# Substitutions in a minibinder against threonylcarbamoyl-AMP synthase

The target, threonylcarbamoyl-AMP synthase from Idiomarina loihiensis: MADTWEAAHSAIKTGIIAYPTEAVFGLGCDPRNEVAVQKLLSLKQRPAEKGLILIAADYSQLLPYVEDSAIAQDKRFSVLSHWPGPVTLILPVRKGVSTLLTGGRDTIAVRVTAHEPARALCRELGHALVSTSANLTGQEPARTAAEVRQQFGDSVDWIMDESTGGAANPTRIINPLNNQVFRDDA

The starting design, a 70-residue minibinder: QEEEERGKTDEELKVYFIRELKKVVRAMKKWNRALKEGRLSPVDFPLSMREATLYYAVTLAKLIEVLARM

This is the structural model for those sequences.
């Protein structure tokens, strides 16, 4: 794994990568590259108004996107106590963050993952990654690197050949500031 | 926190605050382990622990007040 990071660094500059997450493989790109984000949305046929999840190795990688000062003091433990972990949080977004990521909302969906392959990737690349399930419309998400290759072929520039975390369902999505649940992990 | 407290009896508040203190202990253990195993940044660890300490202190003070009036 560490011996081949050069390919990941090259692919992330302009392209789309696939990497394992807690339950399924994710497709991702550099969230700072709007061209790459638009390419990923087009590949998925995903409406921009749905927004995208950002996955990171640590909270500091999310600070360019999360408006940390908008998190009330009495909610800060609740926010941080989920992470590292398999929970996606809906948090206030900084001004200037692309609507392709936010879906036009004043919030951003983010996760500090505990799944080691994804964490190591984000640490190696030095920034958060876009994360959406690795499937074409109407198909089941890929659960192995081979399934990503089969479904996407040359549309994905690099595939991390590691295992998912084994979770049956995608991560829970909650807003910890008002305790709204958007997706339950059953 | 105050929204979750609304409408509870003193006995319910006692149970709630004890549960919240247990959540803090579990989080601190998780972060200690993650730091030792290299899965949590040395920058993130003190930020997480600071928030846990503040929440613990406030929650404990509230529990003491409930216990004093029971």
């Amino acid at each position: 794994m560490a011996d081949t990071w050069e390919a990941a660094h090259s692919a992330i500059k302009t392209g789309i990568i696939a990497y394992p997450t807690e339950a399924v493989f994710g497709l991702g790109c550099d969230p700072r590259n709007e061209v790459a984000v638009q390419k990923l949305l087009s590949l998925k046929q995903r409406p921009a108004e749905k927004g995208l999840i950002l996955i990171a190795a640590d909270y500091s990688q999310l600070l360019p996107y999360v408006e940390d000062s908008a998190i009330a003091q009495d909610k800060r433990f609740s926010v941080l106590s989920h992470w590292p972990g398999p929970v996606t949080l809906i948090l206030p977004v900084r001004k200037g963050v692309s609507t392709l990521l936010t879906g036009g909302r004043d919030t951003i969906a983010v996760r500090v993952t505990a799944h080691e392959p994804a964490r190591a990737l984000c640490r190696e690349l030095g920034h958060a990654l876009v994360s959406t399930s690795a499937n074409l419309t109407g198909q089941e998400p890929a659960r192995t690197a081979a399934e990503v290759r089969q479904q996407f072929g040359d549309s994905v520039d690099w595939i991390m050949d590691e295992s998912t975390g084994g979770a049956a369902n995608p991560t829970r999505i909650i807003n910890p500031l008002n305790n709204q649940v958007f997706r339950d992990d059953a | 926190q105050e929204e979750e407290e609304r409408g509870k009896t003193d006995e319910e508040l006692k149970v709630y605050f004890i549960r919240e203190l247990k959540k803090v202990v579990r989080a601190m253990k998780k972060w200690n382990r993650a730091l030792k195993e290299g899965r949590l940044s040395p920058v993130d660890f003190p930020l997480s622990m600071r928030e846990a300490t503040l929440y613990y202190a406030v929650t404990l003070a509230k529990l003491i007040e409930v216990l004093a009036r029971m």

The site centred on a helical stretch of the target from Gln73 to His82, including the hydrophobic Phe77 and Leu80. Around it lay the target's Trp83, Pro84, Asp58, Tyr59 and Arg119. The binder met this surface with two helices and the loop connecting them. All structures and binding outcomes here were computed, not measured.

## 1. K30L

Lys30, in the binder's first helix, hydrogen-bonded to the backbone of target Ser81. Replacing it with leucine gave a poorer predicted binder than the start. Leu30 made no lasting target contact, and its side chain cannot donate a hydrogen bond. That loss probably outweighed gains elsewhere, including a salt bridge between binder Glu3 and target Lys75.

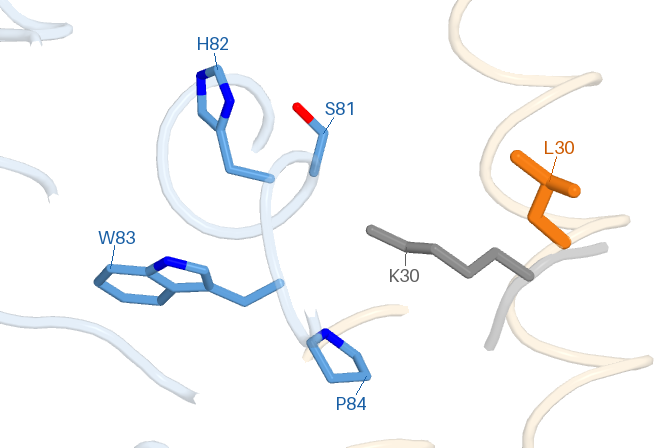
K30L, with the old side chain in gray, the new one in orange, and target Ser81, His82, Trp83 and Pro84 in blue. Dashes in these pictures mark polar contacts in a single prediction; the text goes by what most predictions agree on, which may be fewer bonds.

## 2. R33E

This substitution reversed the charge of binder Arg33, a first-helix residue with no steady target contact. Predicted binding was essentially unchanged. Glu33 also stayed clear of the target, which suggests that charge mattered little here.

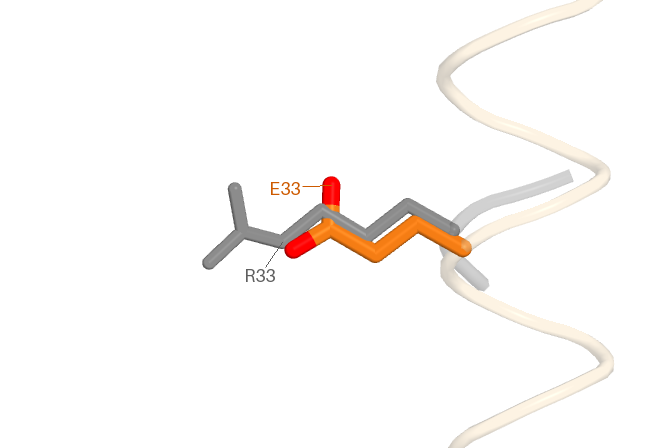
R33E, with no target residue near enough to draw.

## 3. R6K

Arg6, in the binder's N-terminal loop, had no regular partner on the target and was changed to lysine. The predicted effect was neutral. Lys6 kept the positive charge and likewise found no partner, so there was probably little to gain or lose.

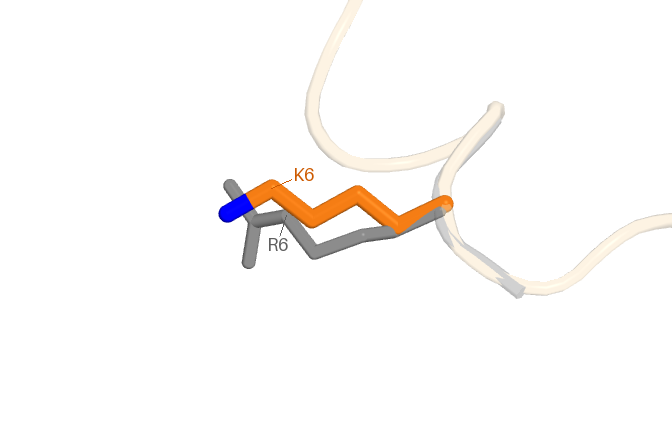
R6K, with no target residue in drawing range.

## 4. A57T

Threonine replaced Ala57, which sat in the binder's second helix without engaging the target. The design was predicted to bind about as tightly as the start. Contacts shifted elsewhere, but Thr57 remained outside the interface, where its extra bulk was apparently tolerated.

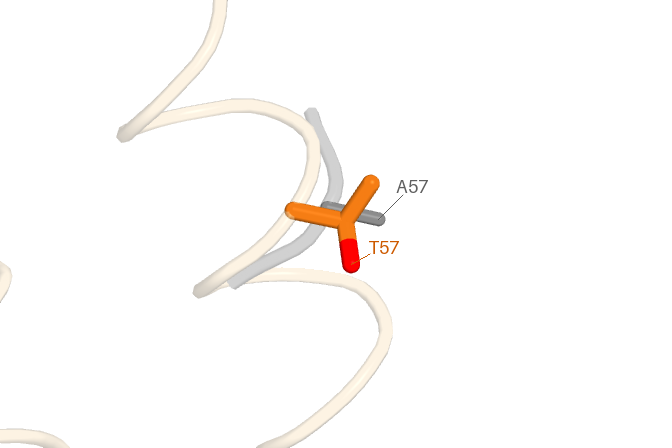
A57T, too far from the target for any of its residues to appear.

## 5. E11A

Glu11, in the binder's first helix, made no steady target contact and was trimmed to alanine. Predicted binding hardly moved. Ala11 did not reach the target either, and the lost carboxylate seemed dispensable.

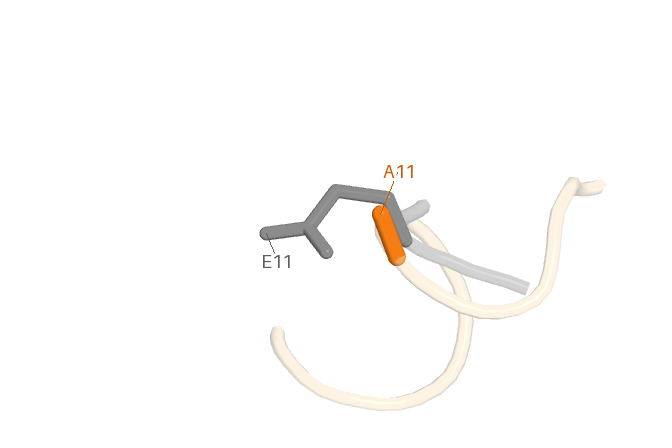
E11A, with no target residue close enough to show.

## 6. S41W

Ser41, in the binder's connecting loop, rested against target Asp58. With tryptophan in its place, the design was predicted to bind more weakly. Trp41 lay against target Trp83 and Pro84 instead, while binder Leu40 lost target Pro84 and binder Trp31 lost target Leu80. The large ring probably made its contacts at the expense of existing packing.

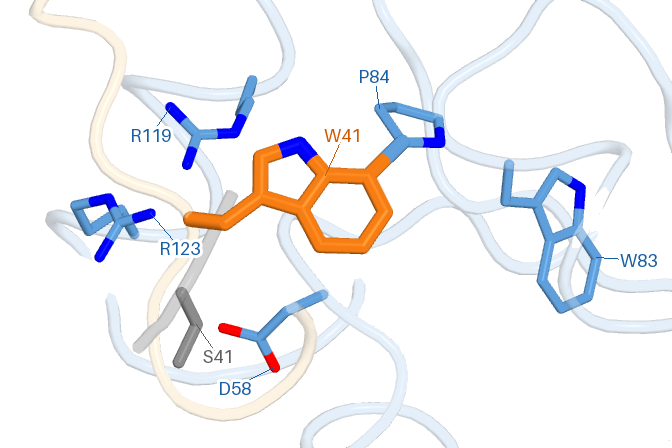
S41W with target Asp58, Trp83, Pro84, Arg119 and Arg123.

## 7. V24A

Val24, in the binder's first helix, packed against target Phe77 and was shortened to alanine. The predicted effect was negative. Ala24 still touched Phe77, but a lone methyl group probably buried less of the ring than valine had.

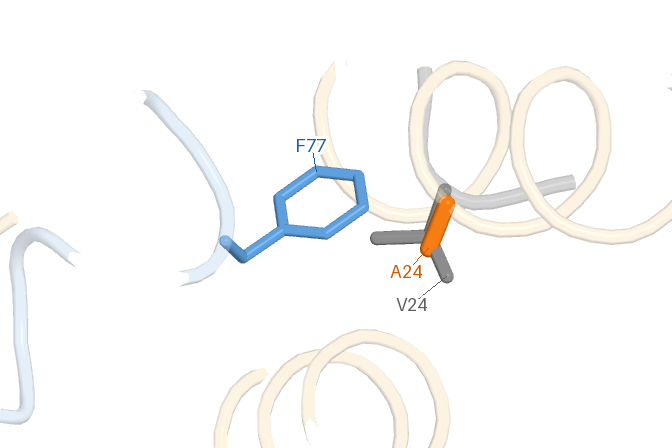
V24A beside target Phe77.

## 8. K30L and D44Y

This design paired K30L with D44Y in the binder's second helix. Lys30 had bonded to the backbone of target Ser81. Asp44 had touched target Asp58, despite their like charges, and target Tyr59, whose backbone it also hydrogen-bonded.

The result was a far poorer predicted binder. It could not be placed reliably on the target, so no contacts were available to explain the drop. K30L alone had cost less, suggesting that D44Y added harm, although it was never tried separately.

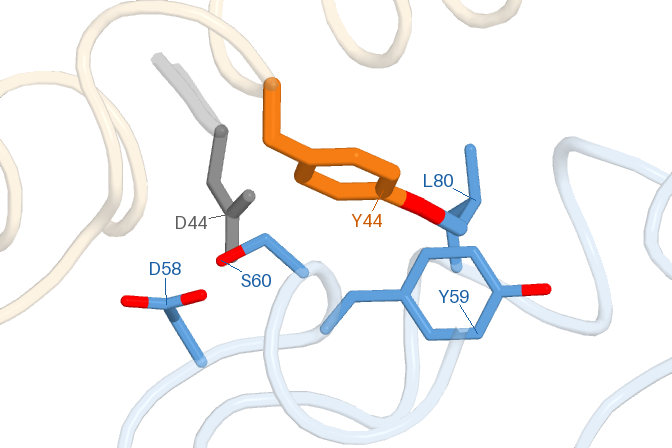
D44Y with target Asp58, Tyr59, Ser60 and Leu80.

## 9. S41R

Binder Ser41, next to target Asp58, was changed to arginine. This design was predicted to bind far more weakly than the start. Rather than pairing with Asp58, Arg41 lay against the like-charged target Arg123. Binder Asp44 formed a salt bridge with target Arg119, while binder Trp31 lost its hold on target Phe77, Leu80 and the Trp83 backbone. The long, charged side chain seems to have shifted the pose and disrupted the central packing.

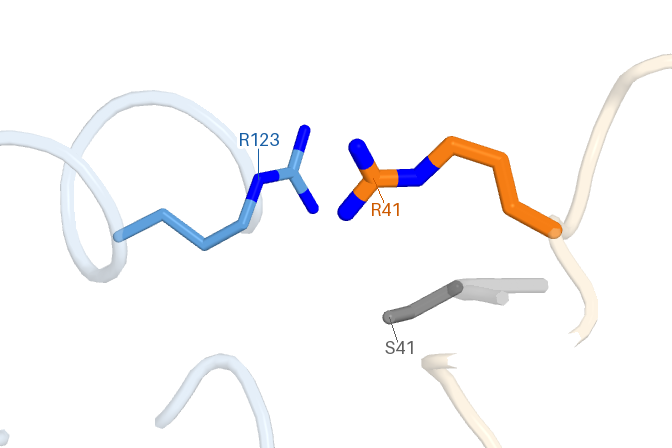
S41R near target Arg123, with the old binder laid onto the new pose.

## 10. L54Y

Leu54, in the binder's second helix, only grazed target Gln73. Exchanging it for tyrosine made no appreciable difference to predicted binding. Tyr54 packed against Gln73, but covering a flexible polar side chain probably offered little reward.

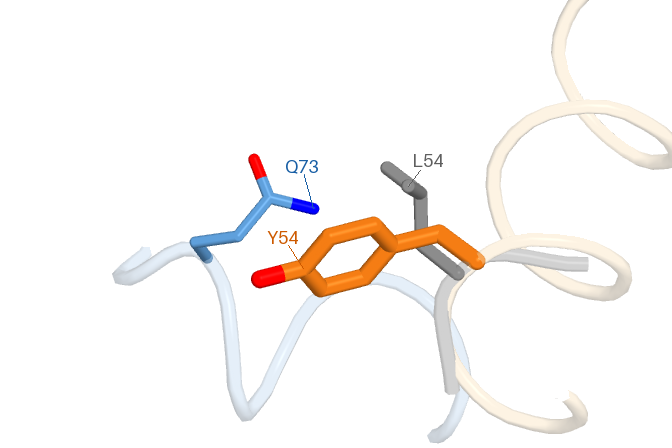
L54Y beside target Gln73.

## 11. Y55L

Leucine replaced Tyr55, which lay against target Phe77 from the binder's second helix. The predicted effect was strongly negative, and the start remained the running best. Leu55 still reached Phe77, but binder Leu40 lost target Pro84 and binder Glu51 lost target Leu80. A broad aromatic ring probably fitted Phe77 in a way that a smaller aliphatic group could not.

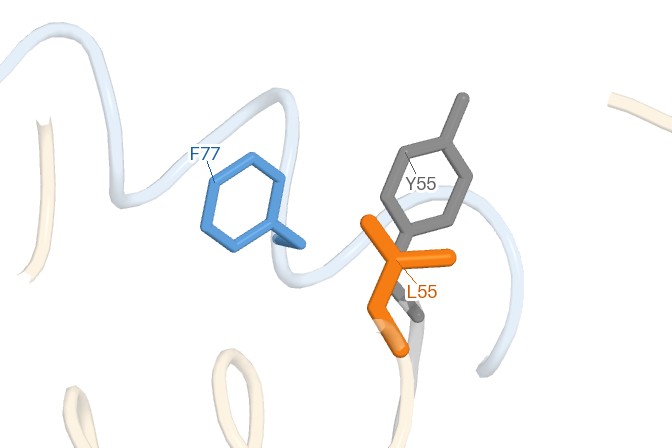
Y55L beside target Phe77.

## 12. S48F

Ser48, in the binder's second helix, made only glancing contact with target Leu80 and was changed to phenylalanine. The design was predicted to bind more tightly and became the running best, so S48F was carried forward. Phe48 packed against target Tyr59, Leu80 and Trp83 without costing other contacts. Its ring probably filled a hydrophobic space that the small, polar serine had left open.

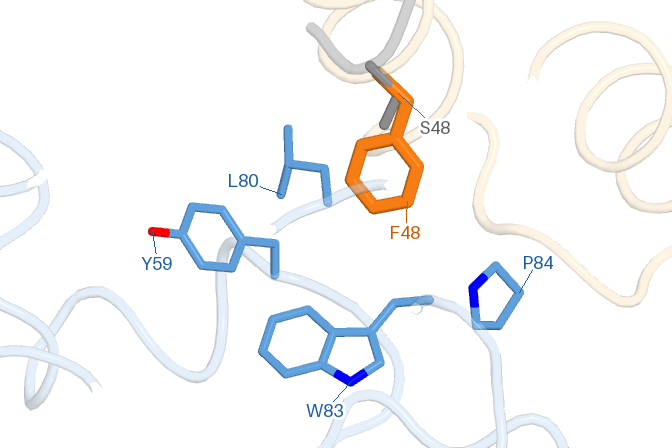
S48F with target Tyr59, Leu80, Trp83 and Pro84.

## 13. Q1N and Y55V

In the running best, binder Gln1 had a backbone hydrogen bond to target Asp74, and binder Tyr55 touched target Phe77. Changing them to asparagine and valine, respectively, produced a poorer predicted binder. Asn1 hydrogen-bonded to target Lys75 and Val55 stayed on Phe77, but packing against target Asp58 and Pro84 was lost. Removal of the aromatic ring was a plausible cause, given Y55L, though neither substitution was tested alone.

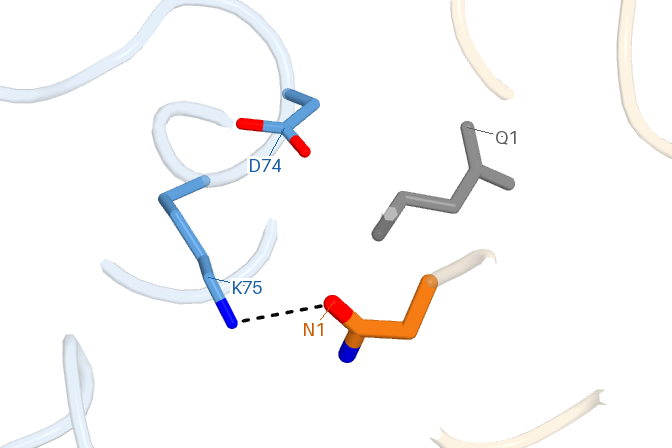
Q1N with target Asp74 and Lys75.

## 14. Q1S

Binder Gln1, with its backbone hydrogen bond to target Asp74, was changed to serine. The predicted effect was slightly positive, and Q1S joined S48F in the running best. Ser1 rested against target Lys75, and binder Glu4 gained a hydrogen bond to target Asn179. Binder Glu2, however, came close to the like-charged Asp74, which may have limited the benefit.

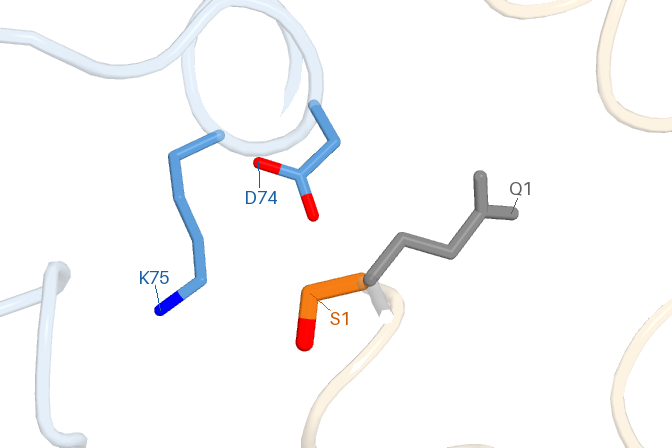
Q1S with target Asp74 and Lys75.

## 15. E2P and R6K

Proline replaced binder Glu2, which had a backbone hydrogen bond to target Asp74, and lysine replaced the unengaged binder Arg6. Predicted binding stayed level with the running best, and neither substitution was kept. Pro2 packed against Asp74, Lys6 remained free, and the binder's Ser1 and Glu4 lost their target contacts. Proline removed an unfavorable charge but also a backbone hydrogen-bond donor, and binder Glu3 now sat near Asp74, so gains and losses may have cancelled.

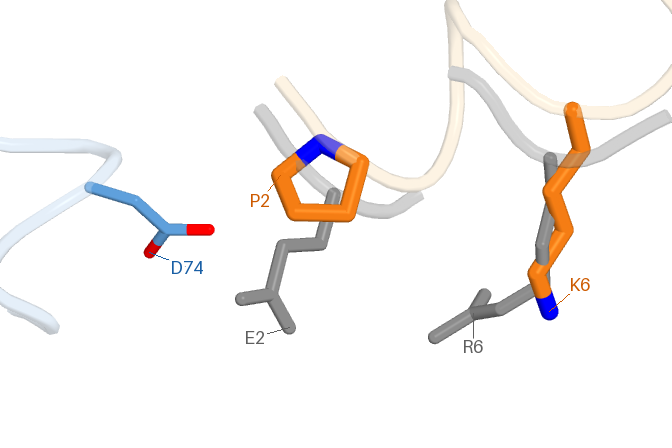
E2P and R6K, with target Asp74.

## 16. S41N

Binder Ser41, still against target Asp58, was changed to asparagine. The design was an equally good predicted binder, and the running best stood. Asn41 touched and hydrogen-bonded to Asp58, while binder Arg39 lost a backbone hydrogen bond to target Arg119. Taken with S41W and S41R, this suggests that the position suited small, neutral polar side chains.

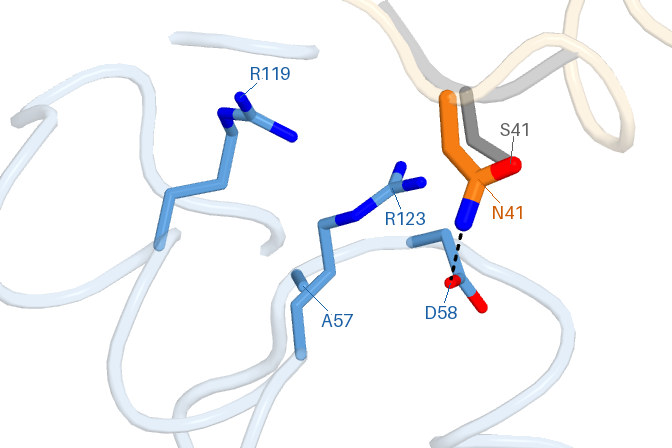
S41N with target Ala57, Asp58, Arg119 and Arg123.

## 17. E2R and A34L

Arginine replaced binder Glu2, whose backbone bonded to the like-charged target Asp74. Leucine replaced Ala34, which had no steady target contact from the binder's first helix. The design was predicted to bind slightly more tightly, and both substitutions were kept.

Arg2 retained the backbone hydrogen bond and formed a salt bridge with Asp74, while Leu34 reached target Pro84. Turning repulsion into attraction and adding hydrophobic contact could each have helped, but their contributions were not separated.

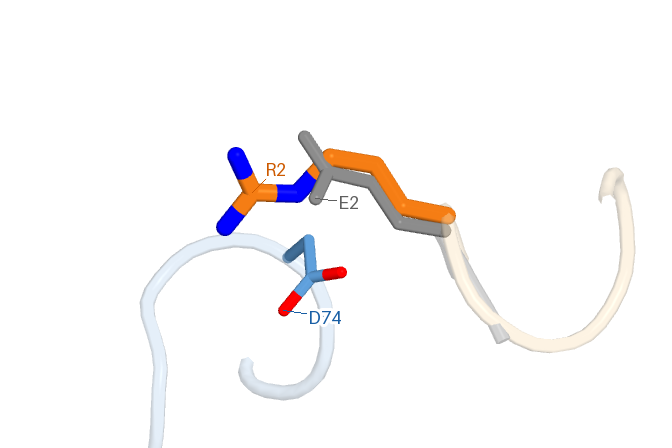
E2R beside target Asp74.

## The best design and what the target favors

The best design overall: SREEERGKTDEELKVYFIRELKKVVRAMKKWNRLLKEGRLSPVDFPLFMREATLYYAVTLAKLIEVLARM

It carried Q1S, E2R, A34L and S48F and was a far better predicted binder than the start, with a confidently modelled interface.

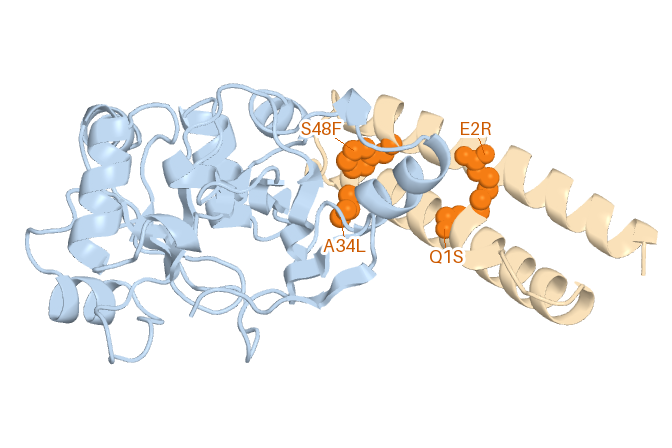
The final complex, with the target in pale blue, the binder in pale orange and the side chains that differ from the start as orange spheres.

The predictions favor a binder that covers the target's hydrophobic patch with well-fitted nonpolar and aromatic side chains. Binder Val24, Ala27, Trp31, Ala52 and Tyr55 surrounded target Phe77, with valine preferred over alanine at 24 and tyrosine over leucine at 55. Phenylalanine at binder position 48, against target Tyr59, Leu80 and Trp83, gave the clearest predicted gain.

Around this core, they favor a hydrogen-bond donor such as lysine at binder position 30 and a small polar residue at 41. Binder Asp44 bonded to the backbone of target Tyr59, and binder Glu51 paired with target Arg76, though neither was varied alone. Smaller predicted gains came from the binder's Ser1, and from Arg2 and Leu34 together.

The predictions argue against shrinking the side chains on target Phe77, placing leucine at binder position 30 (especially with tyrosine at 44), or putting a bulky residue at 41. Substitutions away from the interface, at binder positions 6, 11, 33 and 57, offered no predicted benefit.